# Mutating a minibinder against MJ0614

The target is the uncharacterized protein MJ0614 from Methanocaldococcus jannaschii.

Target sequence: MVMFMVFRILGRMTKIEKEIKEEEAKYDLIIKNEAKIEPIVAEEDMEFKQGDIKPIRIKKIKIPPMSVLLICPYGRHRVGHVVAVGEEVPMPIDVEREVDMAMFACGFEGEVKKGDLIGMLLILAAEKRE

Starting binder: NLLRFLIDIFEVGLEIVEEALERGFLPLATAVFGNASEALVVIELMLEESDDKEARRRAKRLKKRYKRTKREIKRAQ

Predicted starting complex, target first:
């Protein structure tokens, strides 16, 4: 029960719609008109080959309780796109969380360097519907 | 307006997928399509609480584009 709230960190295409609907049904959430955008910044150097999808360490981002996360496509990198963020220790949605890893999908072969902007994280405030 | 901003990023996400498919970058296209799918879920949730008819019409048009792209990805796999 701990990890499947409206948690948008990782997923496969064929599974994503089902997992999202299952998470929504559990909480019956309202998305508030309150959001912030955080940069996703690489914390290590990493080489990518075309078609690679693999984790890269990122500068830690604190996630407020009761947040829905989306990857904003505006924060792109020459090599590829962030497709999910993750945390080393899974935590429930109703506490503060911290993400320290991103799944990065490569388009053009190249290197991501420590300090590179590789994506943007959209953090949406939510609340439980009464 | 947050709802319209989300619709904007959904559209950009679809454009990235379409470009990736055109270049033959199927793993990237599939992955970014997942991001677009998540955005669409949030958009539809917000539309349940909104009376913005223009946003609703635009989301409906983009959802048709999304469904076409989904079929294209399945066909390419």

All structures and binding effects here are computed predictions, not measurements.

1. The starting binder, the first reference, receives V12A, F25L, L28N and T30I. Its V12 touches target P73 and Y74, F25 meets target Q50, G107 and F108, and L28 meets target H81 and A105. Predicted binding is essentially unchanged, so the reference stays. N28 hydrogen-bonds to the target's C106 backbone, perhaps offsetting the reduced packing of A12 and L25.

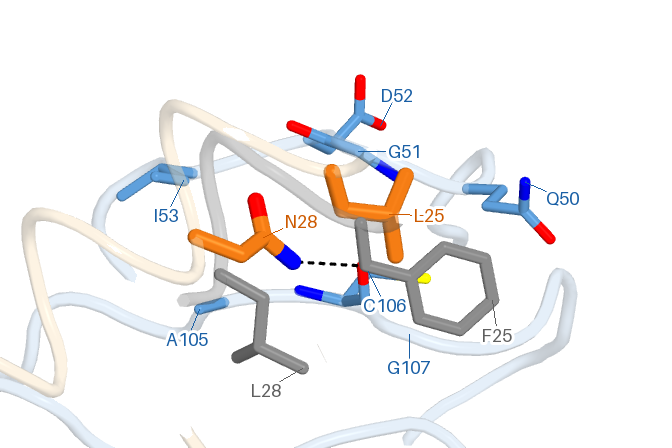
L28N and F25L near target Q50, I53 and C106, with old side chains gray, new ones orange and target residues blue. Throughout, dashed lines are the polar contacts of just the one model drawn; the text follows the consensus of the predictions, so the two can differ.

2. Next come I9F, F25L, V41N and E49R. Binder I9 rests on target P73 and Y74, and E49 forms a salt bridge with target R129. The modelled interface deteriorates sharply. The binder shifts, with F9 against target I71, C72, P73 and L122. The bulky ring and the broken salt bridge are both plausible causes.

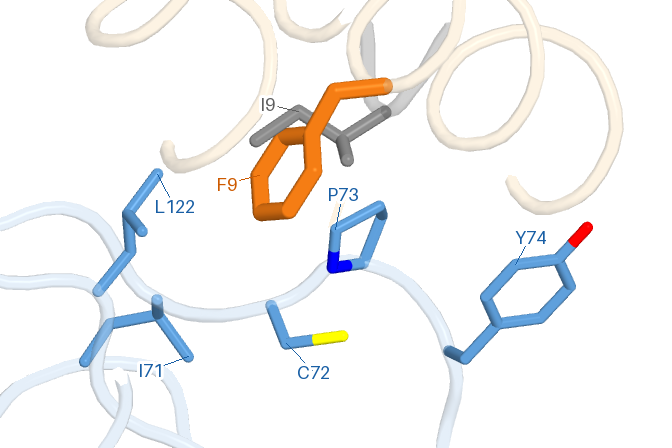
I9F beside target I71, C72, P73 and L122.

3. I9F is now combined with G13Q and L28N; binder G13 only grazes target P73. This variant is predicted to bind worse. Both F9 and Q13 contact that proline, while binder I16 leaves target H81, as in round 2. Phenylalanine may disturb how the first helix sits.

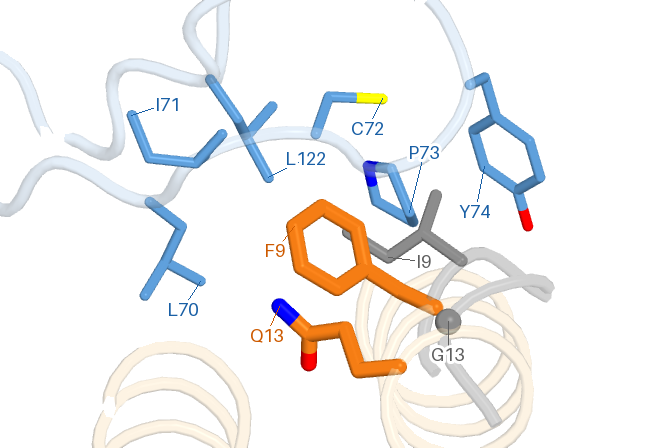
I9F and G13Q near target L70, P73 and L122.

4. P27K, L28N and V32Y alter the second helix, where P27 touches target G51 and V32 touches target H81. The design outperforms in silico and becomes the reference. K27 lies against target I53, N28 bonds to the target's C106 backbone, and Y32 spans target H81, V83 and A105. Broader coverage of these strands may help, though no mutation is isolated.

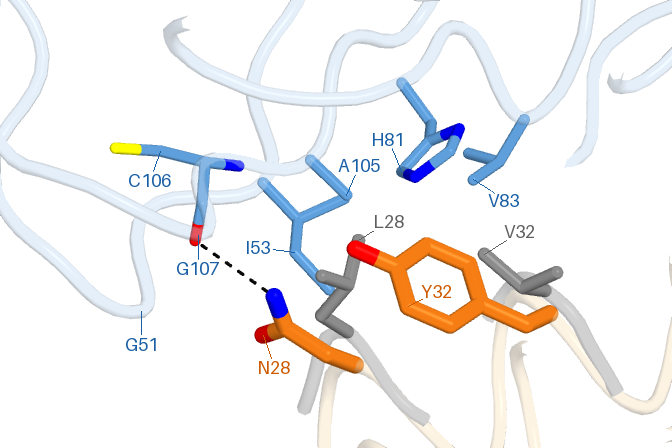
L28N and V32Y near target H81, V83, A105 and C106.

5. N35K and E38V follow. Binder N35 contacts target I71 and V83, hydrogen-bonding to the latter's backbone, while E38 touches target F7. The pair is expected to hurt. K35 bonds to the target's V82 backbone, and V38 meets target I20 and L70. Binder positions 31 and 35 both lose target V83, suggesting that lysine is too long here.

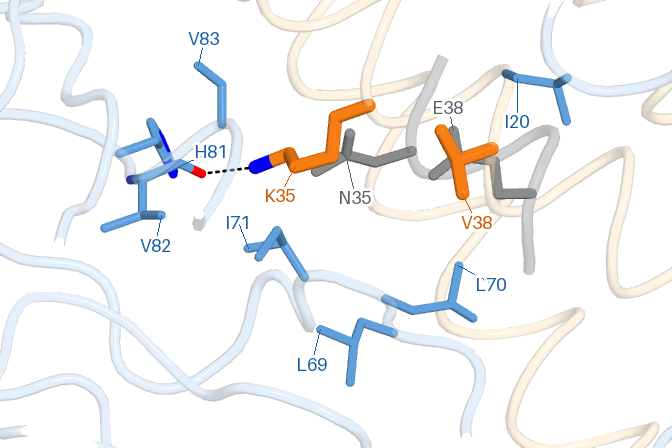
N35K and E38V among target I20, L70, I71 and V82.

6. Y32N and N35V replace two residues that share target V83. Predicted binding holds level, and neither is kept. N32 hydrogen-bonds to target H81, and V35 retains the contact with target V83. Apparently neither the ring nor the backbone hydrogen bond is indispensable.

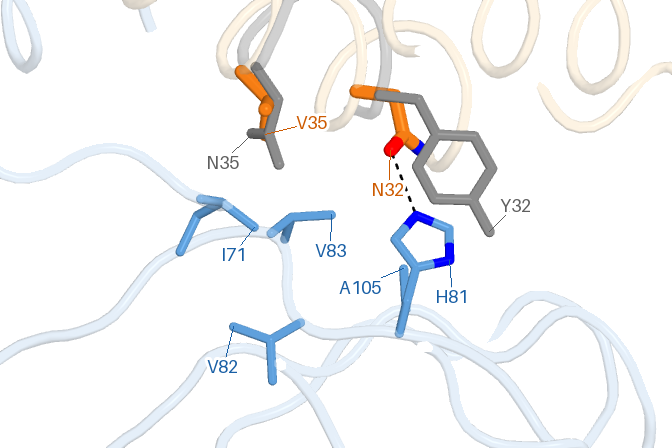
Y32N and N35V beside target H81 and V83.

7. N1S changes a terminus with no lasting target contact, and N35T replaces the asparagine beside target I71 and V83. The modelled interface is about as good, leaving the reference in place. T35 still bonds to the target's V83 backbone, so a small hydroxyl side chain seems an adequate substitute.

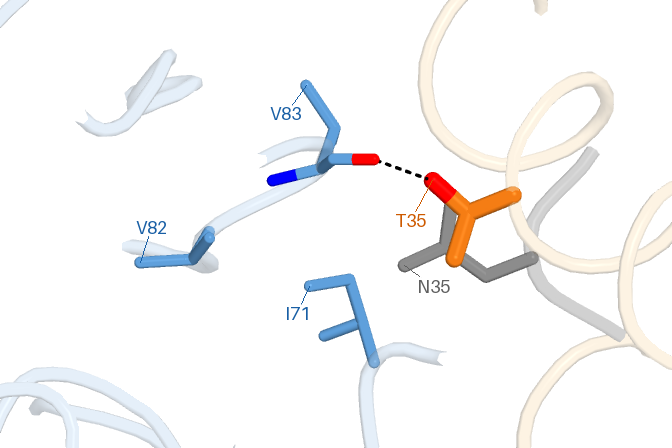
N35T near target I71, V82 and V83.

8. F25N and A31D alter residues touching target Q50 and V83, respectively. The variant is predicted to bind more weakly. D31 remains against target V83, but the binder moves, and its V42 loses target I31 and L124. Placing a charge against a nonpolar side chain is the likely cost.

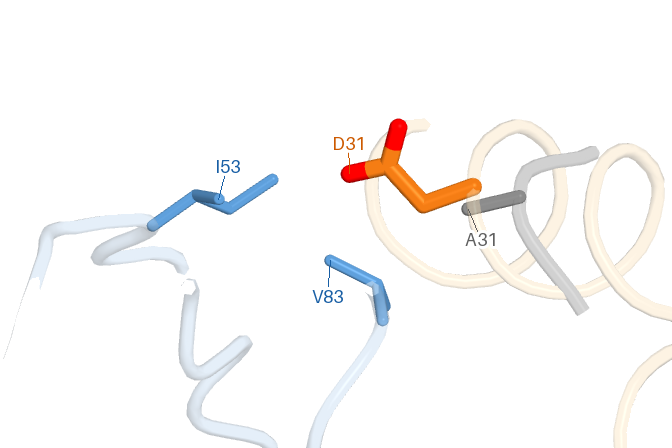
A31D beside target I53 and V83.

9. This round combines F5W, D8W, Y32F and E38I. Binder F5 sits among target I37, Y74 and L122, while D8 just brushes that tyrosine. The result underperforms badly in silico. W5 loses target Y74, W8 finds no stable partner, and F32 trades target A105 for P73. I38 gains several nonpolar neighbours, but its β-branched shape may suit a helix poorly. The blame cannot be assigned to one mutation.

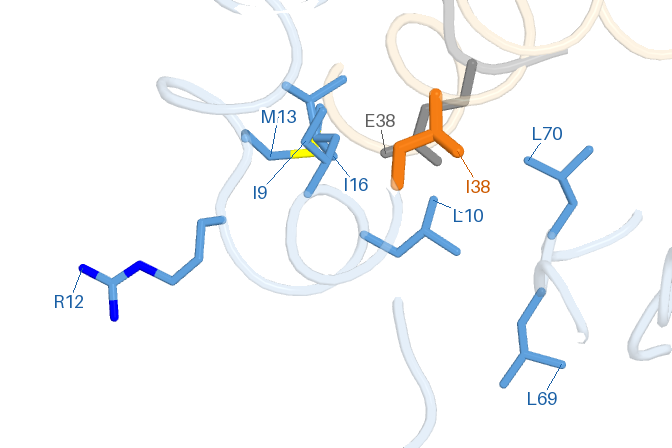
E38I among target L10, M13, I16 and L70.

10. F25N, N28L, Y32V and S37T come together. In the reference, N28 bonds to target C106, Y32 covers target H81, V83 and A105, and S37 has no regular partner. Little changes in predicted binding, and the reference stands. V32 makes only marginal contact, but L28 meets target H81 and A105, and N25 takes over the backbone bond, which may compensate.

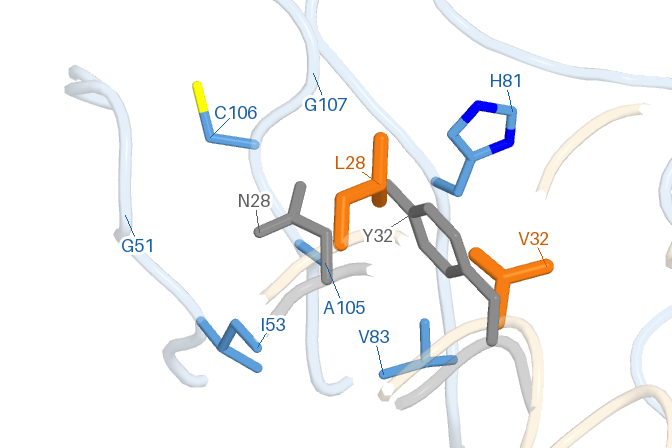
N28L and Y32V near target H81, V83, A105 and C106.

11. I9M, F25N, N28V and V41M are next. Binder I9 touches target C72 and P73, and V41 touches target F7. The set is neutral in silico and is dropped. M9 extends to target L70 and L122, while V28 loses the bond to target C106; gains and losses may cancel.

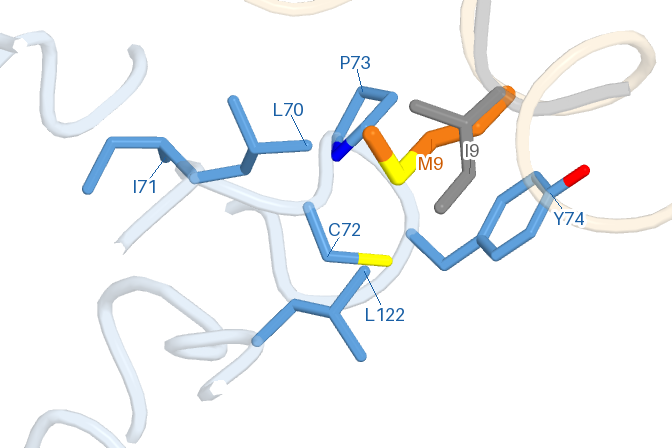
I9M beside target L70, C72, P73 and L122.

12. V12A and F25L shrink the residues against target P73 and Y74 and target Q50, respectively. The modelled interface improves, making this the reference. Both positions keep their partners, while binder I16 reaches target P73 and binder R23 hydrogen-bonds to target Q50. Smaller side chains may let their neighbours settle, although round 1 suggests that any benefit depends on context.

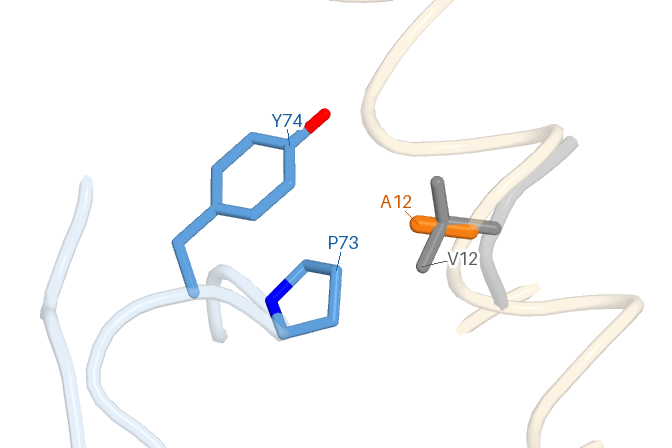
V12A beside target P73 and Y74.

13. The reference receives I9M, G13W, N35V and A39V. Its G13 and A39 scarcely reach target P73 and L70, respectively. The design is predicted to bind slightly more tightly and is carried forward. W13 contacts target I71, C72, P73 and H81 and hydrogen-bonds to the I71 backbone. M9 adds target Y74 and L122, and V39 meets target L70. Filling these spaces may just outweigh the hydrogen bond lost at binder position 35.

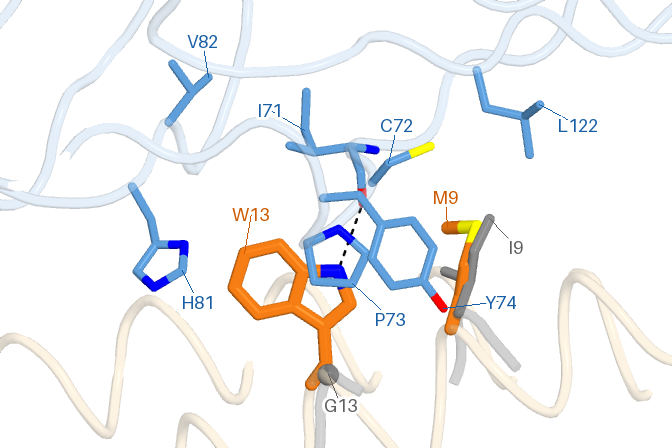
I9M and G13W among target I71, P73, H81 and L122.

14. M9I, N28L, E38L and L45M follow. Binder M9 spans target C72, P73, Y74 and L122, E38 skims target R8 and L70, and L45 touches target I31. Predicted binding barely moves, so the reference is retained. I9 keeps only target C72 and P73, but wider nonpolar packing by binder L28, L38 and M45 may balance that loss.

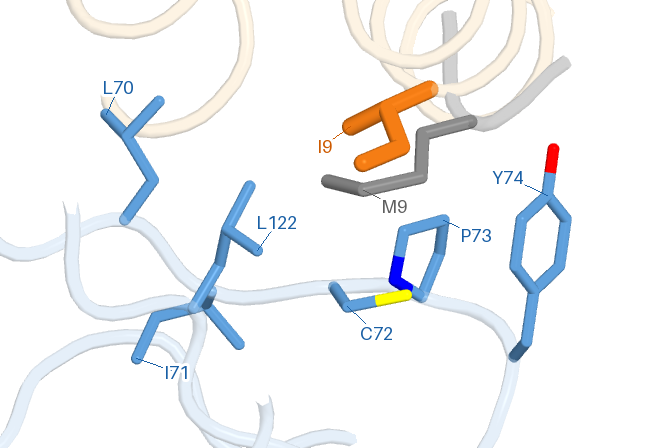
M9I near target C72, P73, Y74 and L122.

15. M9I is joined by W13V and K27A. Binder W13 bridges target I71, P73 and H81, and K27 leans on target I53. Weaker binding is predicted, and the mutations are discarded. V13 reaches only target P73, and A27 hardly meets target I53. Since M9I is tolerated in round 14, the other two truncations are the likelier causes.

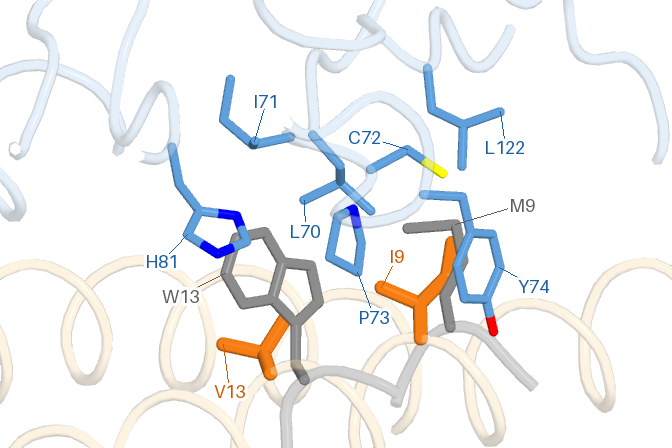
M9I and W13V near target I71, P73 and H81.

The best design comes from round 13 and is predicted to bind far better than the start. It carries I9M, V12A, G13W, F25L, P27K, L28N, V32Y, N35V and A39V.

Final binder: NLLRFLIDMFEAWLEIVEEALERGLLKNATAYFGVASEVLVVIELMLEESDDKEARRRAKRLKKRYKRTKREIKRAQ

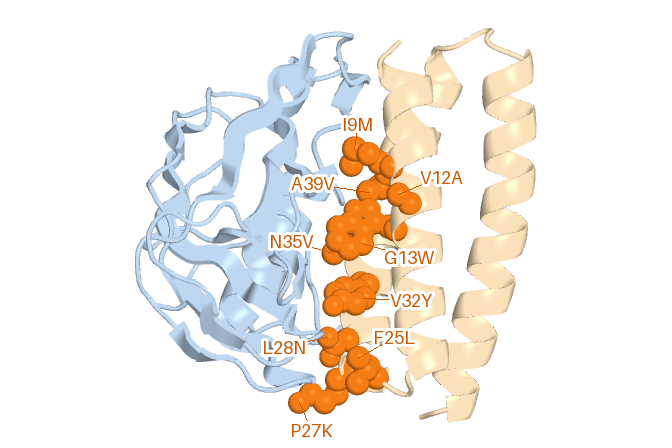
The final complex, with the target pale blue, the binder pale orange and side chains that differ from the start as orange spheres.

The predictions favor a largely nonpolar binder face with polar edges, though every preference is inferred from grouped mutations. On the first helix, L2 and F5 cover target L124 and L122, while methionine or isoleucine at 9, a small residue at 12 and tryptophan at 13 surround target P73. Binder R23 and L25 meet target Q50. On the second helix, a long side chain at 27 reaches target I53, and compact, uncharged residues at 31 and 35 suit target V83. Binder N28 and Y32 fit well but appear replaceable. Binder V39, V42, L45 and M46 cover target L70 and I31, and E49 pairs with target R129.

The predictions argue against binder variants with phenylalanine at 9, charge at 31 or 35, β-branched residues at 38, tryptophans at 5 and 8, a reversed charge at 49, or W13 and K27 shortened together.